Q: The target is the CcgAII protein from Enterobacteriaceae: MSDTVLDNNLRTQFNDISKRIMPMCGLIYELYQQRFSVEIDSVIDALPIAEREFALELARNEFDYLSLSERETQIQDFREDGLCSHGLDPDCCPCGCGM

The starting design is an antibody Fv: VH: QVQLQQSGPELVRPGASVKISCKASGYTFTGYYMNWVKQRPGQGLEWIGWITSNGLFTKYNEKFKGKATLTVDKSSSTAFMQLSSLTSEDSAVYFCATFRLSKSDYWGQGTTVTVSS VL: DIVMTQAAFSNPVTLGTSASISCRSSKSVLLLPGLTLLYWYLQRPGQSPQLLIYRATKRGSGVPDRFSGSGSGTDFALRISRVEAEDVGVYYCGQAVTQPMTFGTGTKLELK

The predicted pose of the binder on its target:
């Protein structure tokens, strides 16, 4: 796949994900970043290995993607604010943070 | 030290346009919504809209569609708001601001726009 | 639009006593369980608004512990214990759960 075709396809896909996620996050960009980046991880994991670094750089440079480690750092602030490590109410977390 | 620095006061005639800048320094410009807020003299705060730091997405309060246009220049870490077809009701202080989930938000110092006939 | 209603608070207070400022939203400002997007700001004369409280109950960075936020759903309050001279100004509540973002009309705190 040419770099131009791959770039255009990824931008379209990332924009569609952004448009779907953004209304679910109120006016809080940090929440958008967390949720968008989880979706981007899934997209990248489904790509051929040869395309993954290009997709990651595009997501990072143009779409404010946060890696898992960067999201974990941001989540420490969530814990001080009464949220679980996943940015959710502990009682609603699928990892059992408050069950 | 994080700062949002806005352009200086504007005195303009009715029907003209004005463009206000908001330059971010002290942190990466990327990774937030830049919001704009209007405050008329002696009155409360009115949200105008936001733009993402990459310029790809905007949202406007319906009251300001057609009045305000938001843009960014990523290379200079600067957001802009253009106000068109100015009337006396546009005379106000305009703030840029970030609203965050965390302990801090940031506000510019405000830009006074005075529309005078 | 979510209408944010603040009581017209003009009751002057004595230095060192407590004050309470109310805010009511026309709809819930809960985005997700445990995530209430209700903010309190102080605007001192000639200044930009300053964040006091985020997420209804959390103090902003550098905000003294004499400021506290409470409430849930649609009814919220800001309490100021031991009021000081620098607390004079206009207090706004705001919501960030739905567009447009909206603010209350403001409550002015005055000293006797």
């Amino acid at each position: 796949m040419s770099d131009t075709v791959l770039d255009n396809n990824l931008r379209t896909q990332f924009n569609d994900i952004s448009k779907r996620i953004m209304p679910m996050c109120g006016l809080i960009y940090e929440l958008y970043q967390q949720r968008f980046s989880v979706e981007i991880d899934s997209v990248i994991d489904a790509l051929p290995i040869a395309e993954r670094e290009f997709a990651l750089e595009l997501a990072r440079n143009e779409f404010d993607y946060l890696s898992l480690s960067e999201r974990e750092t941001q989540i420490q602030d969530f814990r001080e604010d009464g949220l679980c490590s996943h940015g959710l109410d502990p009682d609603c977390c699928p990892c059992g943070c408050g069950m | 030290q994080v700062q949002l620095q806005q352009s200086g006061p504007e005195l303009v005639r009715p029907g003209a346009s004005v463009k206000i800048s908001c330059k971010a320094s002290g942190y990466t410009f990327t990774g937030y919504y830049m919001n704009w807020v209007k405050q008329r003299p002696g009155q409360g705060l009115e949200w105008i809209g936001w733009i993402t730091s990459n310029g790809l997405f905007t949202k406007y309060n319906e009251k300001f569609k057609g009045k305000a246009t938001l843009t960014v220049d990523k290379s200079s870490s600067t957001a802009f708001m253009q106000l068109s077809s100015l009337t006396s009701e546009d005379s106000a202080v305009y703030f840029c601001a970030t609203f965050r989930l965390s302990k801090s938000d940031y506000w510019g110092q405000g830009t006074t726009v005075t529309v005078s006939s | 639009d979510i209408v944010m209603t603040q009581a017209a608070f003009s009751n002057p207070v004595t230095l060192g006593t407590s004050a309470s400022i109310s805010c009511r939203s026309s709809k819930s400002v809960l985005l997700l369980p445990g995530l209430t997007l209700l903010y309190w700001y102080l605007q001192r004369p000639g200044q930009s608004p300053q964040l006091l409280i985020y997420r209804a109950t959390k103090r902003g960075s550098g905000v003294p512990d004499r400021f506290s936020g409470s409430g849930s759903g649609t009814d919220f309050a800001l309490r100021i214990s031991r009021v000081e001279a620098e607390d004079v100004g206009v207090y706004y509540c705001g919501q960030a759960v739905t567009q447009p973002m909206t603010f209350g009309t403001g409550t002015k705190l005055e000293l006797k």

How does it sit on the target?

A: It gathers around the target's L27, I28 and Y29. With HC for the heavy chain and LC for the light, each numbered sequentially, L27 is enclosed by HC Y33, W47 and W50 and LC A96, Q99 and M101. LC A96 also forms a backbone hydrogen bond with it. Nearby, HC R100 and LC R55 form salt bridges with target E30 and D81. Every structure and outcome here is computed, and none is measured. Each trial alters the template, meaning the best design so far.

Q: Is the LC P33T variant predicted to bind the target more strongly?

A: No, it appears comparable. The CDR-L1 proline rests against target C92, while threonine rests against L88. One small contact seems to substitute for another, and the template keeps proline.

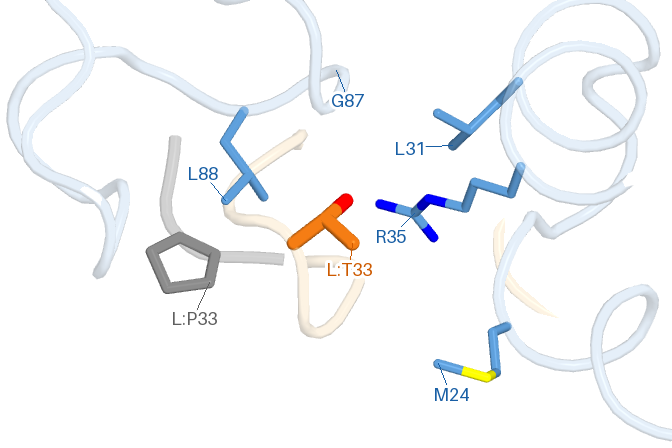
LC P33T near target G87 and L88, with the old binder laid onto the new pose, the old side chain gray, the new one orange and target residues blue. In every panel, a dashed line is a polar contact in that particular model; a bond that most other predictions lack is treated as absent in the text.

Q: Is the predicted effect of HC L56R on affinity positive, negative or null?

A: Positive. In CDR-H2, leucine only grazes target E62 and F63. The longer arginine forms a salt bridge with E62 and lies against F63, which apparently outweighs bringing its charge close to target R11. HC L56R joins the template.

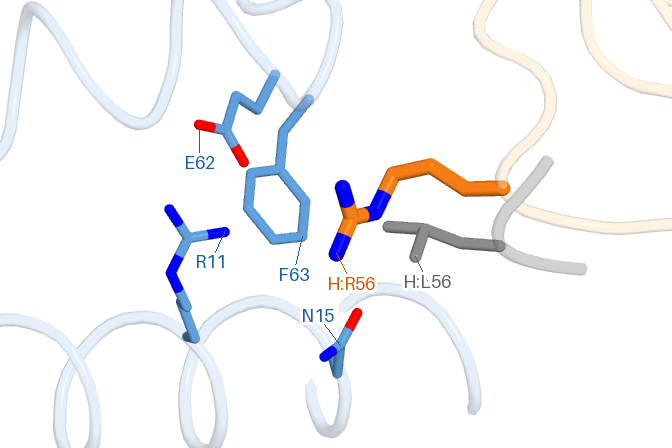
HC L56R with target R11, N15, E62 and F63.

Q: Assuming the LC V97S variant were built, would it be expected to beat the template?

A: Probably not; they'd be even. Valine and serine both just brush target G26, so this CDR-L3 side chain seems to contribute little. A hydrogen bond appears between HC R56 and target N15 without any clear benefit. The template is unchanged.

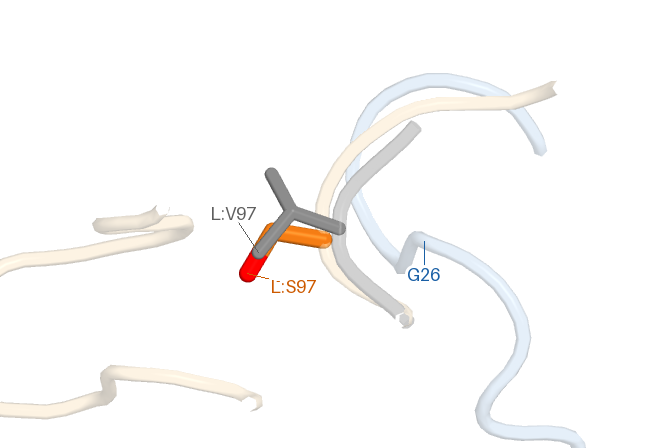
LC V97S beside target G26.

Q: Is HC R100P + LC Y54D predicted to bind worse than the template?

A: Yes, it is worse, and the pair is dropped. HC R100 in CDR-H3 forms salt bridges with target E30 and D77, whereas proline only skims I28. The framework residue LC Y54 hydrogen-bonds to target D81, whereas aspartate makes no lasting contact. The bridge from HC R56 to E62 also disappears. Removing a positive charge and adding a negative one plausibly suits this acidic surface poorly, but the replacements cannot be judged separately.

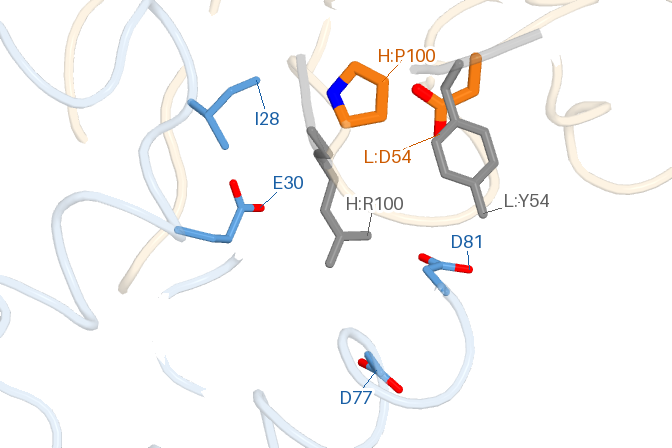
HC R100P + LC Y54D with target I28, E30, D77 and D81.

Q: Does LC L31I + L37F show enhanced predicted affinity over the template?

A: No, diminished, so both CDR-L1 leucines stay. LC L31 sits against target C25, but isoleucine only grazes M24, C25 and G26. Phenylalanine at 37 keeps the contact with target I28, while LC L32 loses L88. The loop may fit less snugly with these shapes, though either replacement could be responsible.

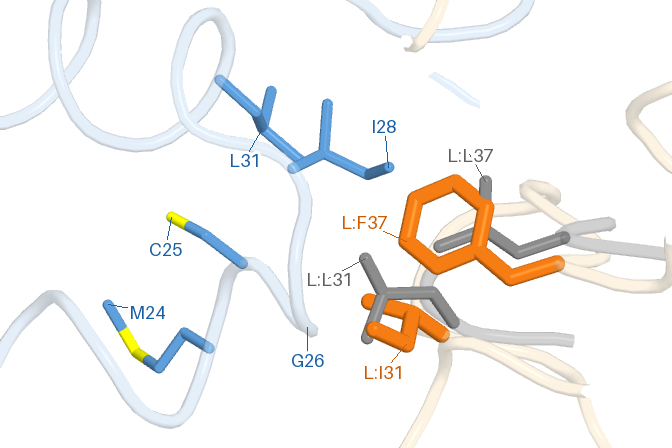
LC L31I + L37F with target M24, C25, G26 and I28.

Q: Would HC L101I + LC L37N be a predicted gain or loss for binding?

A: Neither one. In CDR-H3, isoleucine keeps leucine's contacts with target I28 and F78 and adds E30. Asparagine trades packing against I28 for a hydrogen bond to the target's G26 backbone. Meanwhile target L27 loses its contact with HC W47 and its backbone bond to LC A96. The changes may cancel, and neither replacement is kept.

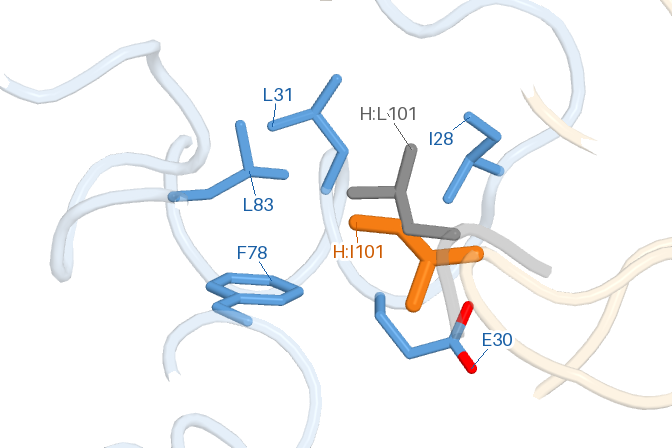
HC L101I with target I28, E30 and F78.

Q: Is the HC T30S variant predicted to bind more strongly?

A: No, it appears comparable. Both residues offer a hydroxyl from CDR-H1 that hydrogen-bonds to target Q33, so threonine's extra methyl seems dispensable. The template retains threonine.

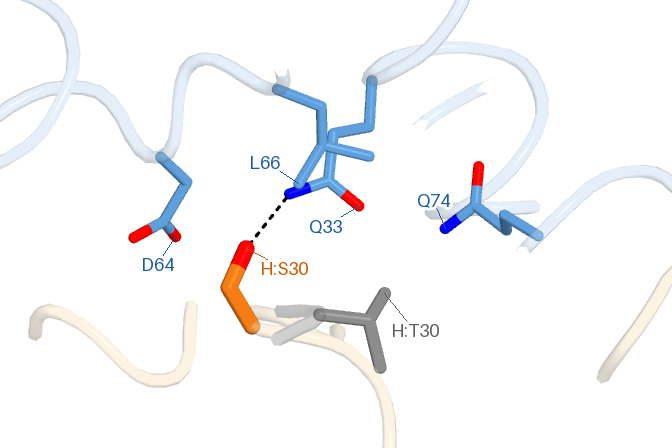
HC T30S with target Q33 and D64.

Q: Is the computed effect of HC Y33W on affinity positive, negative or null?

A: Null. The CDR-H1 tyrosine lies across target L27, I28 and Y29. Tryptophan covers these and reaches Y32, while HC N54 loses its packing against target D64. Either aromatic seems to serve, and tyrosine stays.

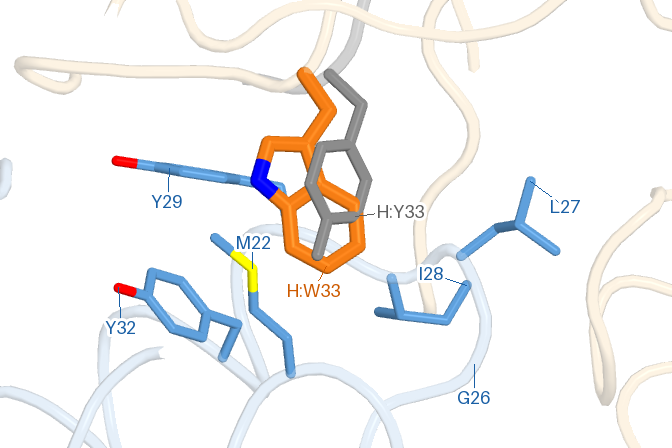
HC Y33W with target L27, I28, Y29 and Y32.

Q: If the HC L101M variant were built, would it be expected to beat the template?

A: Probably not; they'd be even. Methionine preserves the contacts with target I28 and F78 and extends to L83 and G87. Its greater flexibility may offset the added reach in this hydrophobic patch. Leucine remains.

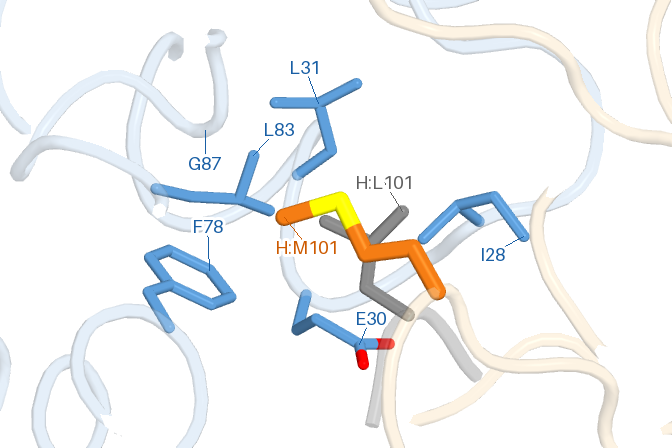
HC L101M with target I28, F78, L83 and G87.

Q: Is the LC Y54L variant predicted to bind worse than the template?

A: No, it is better, and it becomes the template. Tyrosine presses against target D81 and hydrogen-bonds to it, while leucine hardly reaches it. HC S102 now packs against D81, and LC P33 loses target C92. Removing the ring may let CDR-H3 settle closer. Aspartate here accompanied a predicted loss, but it was charged and came with HC R100P.

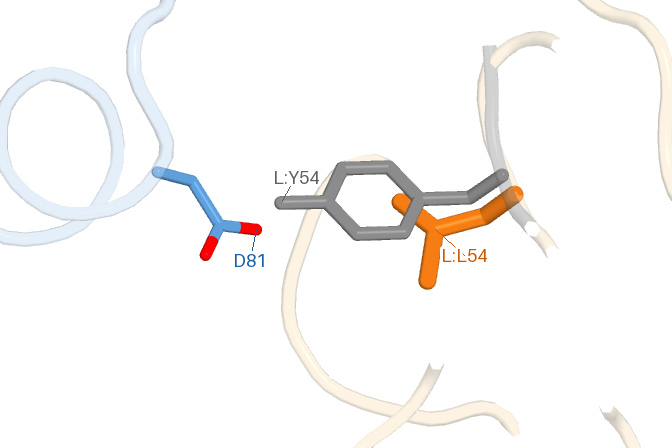
LC Y54L beside target D81.

Q: Does HC F99P show enhanced predicted affinity over the template?

A: No, diminished, and it is set aside. Both residues only brush target L27, and contacts are even gained elsewhere, including a hydrogen bond from HC S53 to target D64. The contacts don't explain the loss. Phenylalanine may support the base of CDR-H3 in a way proline cannot.

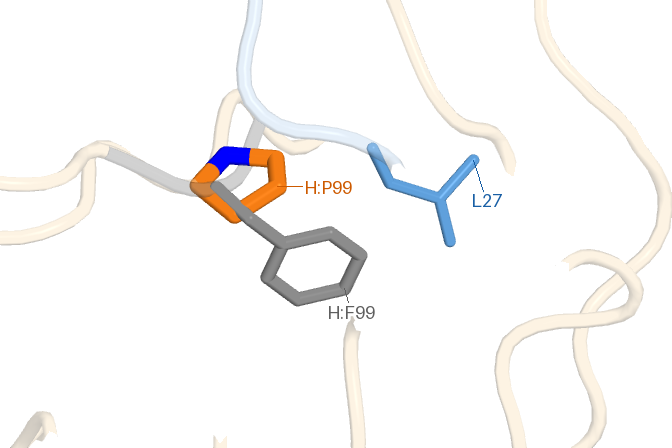
HC F99P beside target L27.

Q: Would LC A96R be a predicted gain or loss for binding?

A: A large loss, so the template keeps alanine. Arginine retains the backbone hydrogen bond to target L27 but packs against I28 instead, and the whole pose shifts. HC Y33 and W47 lose L27, and HC W50 loses target M22. Despite new contacts elsewhere, the long side chain seems hard to accommodate in CDR-L3 as it stands.

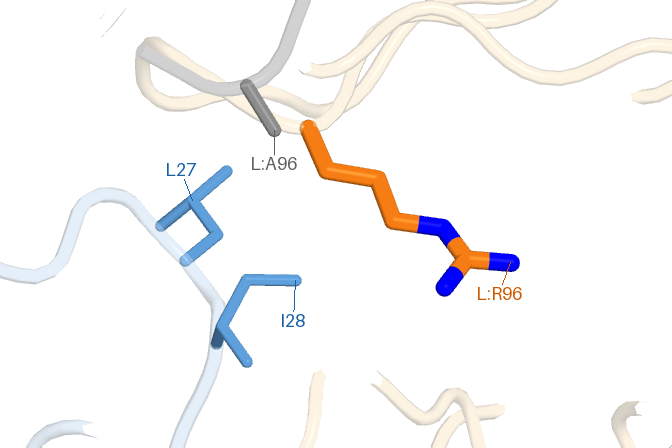
LC A96R with target L27 and I28.

Q: Is the HC S102D variant predicted to bind more strongly?

A: No, it appears to bind more weakly. Serine in CDR-H3 hydrogen-bonds to target D81. Aspartate gains a bond to the target's F78 backbone but places its negative charge near both D77 and D81. Repulsion is the likely cost, and serine stays.

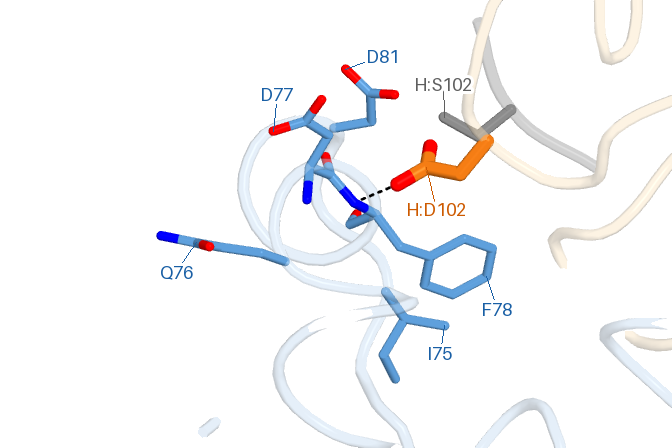
HC S102D with target D77, F78 and D81.

Q: Is the predicted effect of LC A96R + P100Q on affinity positive, negative or null?

A: Positive, and both enter the template. LC R96 keeps the backbone bond to target L27, though not alanine's packing. Neither proline nor glutamine at 100 makes steady contact, but neighbouring LC Q99 now hydrogen-bonds to the target's M22 backbone and rests against P23. HC Y33, W47 and W50 each give up a contact.

Since A96R alone is predicted to be far worse, P100Q makes the difference, perhaps by freeing CDR-L3 to accommodate arginine. P100Q is untested alone, so whether arginine itself helps is unknown.

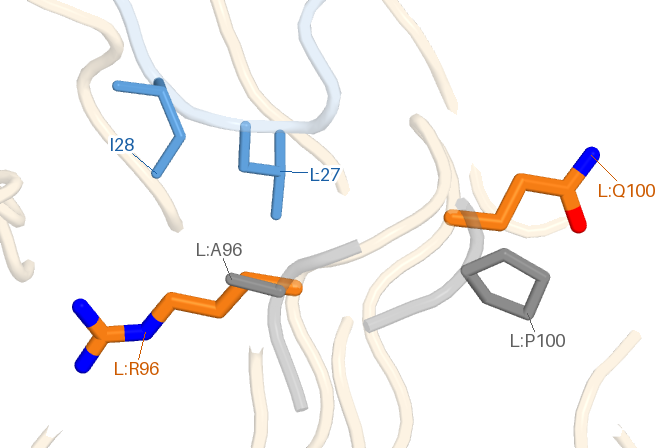
LC A96R + P100Q with target L27 and I28.

Q: Assuming HC G31L + N54R were built, would it be expected to beat the template?

A: Probably not; it would fall far short, and neither is kept. Leucine in CDR-H1, like glycine, only skims target Y29 and Q33. Arginine in CDR-H2 turns asparagine's hydrogen bond to target D64 into a salt bridge. However, HC T30 loses its bond to Q33, and HC F57 loses target N15 and K19. The added bulk may displace both loops, though neither replacement can be singled out.

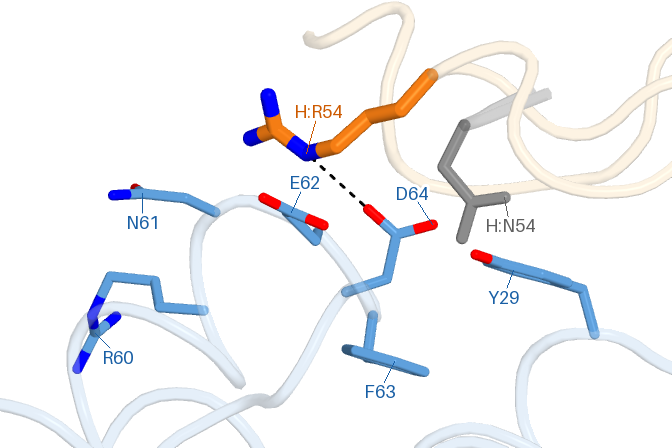
HC N54R with target Y29, E62, F63 and D64.

Q: Which design comes out best overall?

A: The one carrying HC L56R and LC Y54L + A96R + P100Q. It is predicted to bind far better than the start, with a confidently modelled interface. Its sequence is: VH: QVQLQQSGPELVRPGASVKISCKASGYTFTGYYMNWVKQRPGQGLEWIGWITSNGRFTKYNEKFKGKATLTVDKSSSTAFMQLSSLTSEDSAVYFCATFRLSKSDYWGQGTTVTVSS VL: DIVMTQAAFSNPVTLGTSASISCRSSKSVLLLPGLTLLYWYLQRPGQSPQLLILRATKRGSGVPDRFSGSGSGTDFALRISRVEAEDVGVYYCGQRVTQQMTFGTGTKLELK

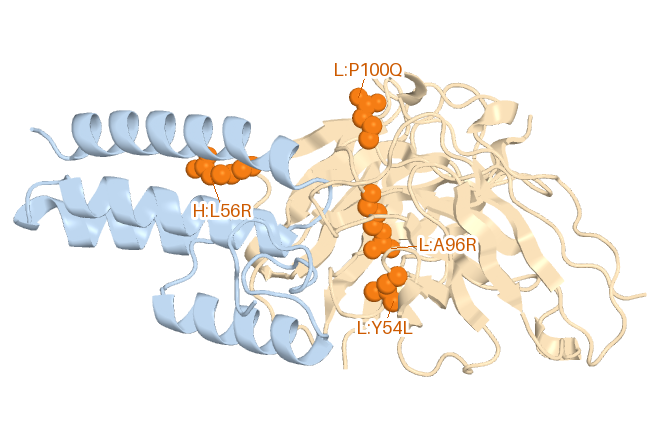
The whole final complex, with the target pale blue, the binder pale orange and side chains that differ from the start as orange spheres.

Q: What does this target want from a binder?

A: The predictions favor a hydrophobic centre around target L27, I28 and Y29, supplied by aromatics at HC 33 and 50, an aliphatic side chain at HC 101, and LC L37 and M101. CDR-L3 adds hydrogen bonds to the target's backbone from LC 96 and Q99.

Around that centre, they favor positive charges facing the target's acids: HC R56 at E62, HC R100 at E30 and LC K58 at D81. Small polar residues suit HC 30, 54 and 102, and leucine is preferred to tyrosine at LC 54.

They disfavor negative charge near target D77 and D81, proline at HC 99, and arginine at LC 96 while LC P100 remains. The pairs HC R100P + LC Y54D, LC L31I + L37F and HC G31L + N54R are also best avoided. An extra contact, even a salt bridge, does not ensure a predicted gain, especially when neighbouring contacts are lost.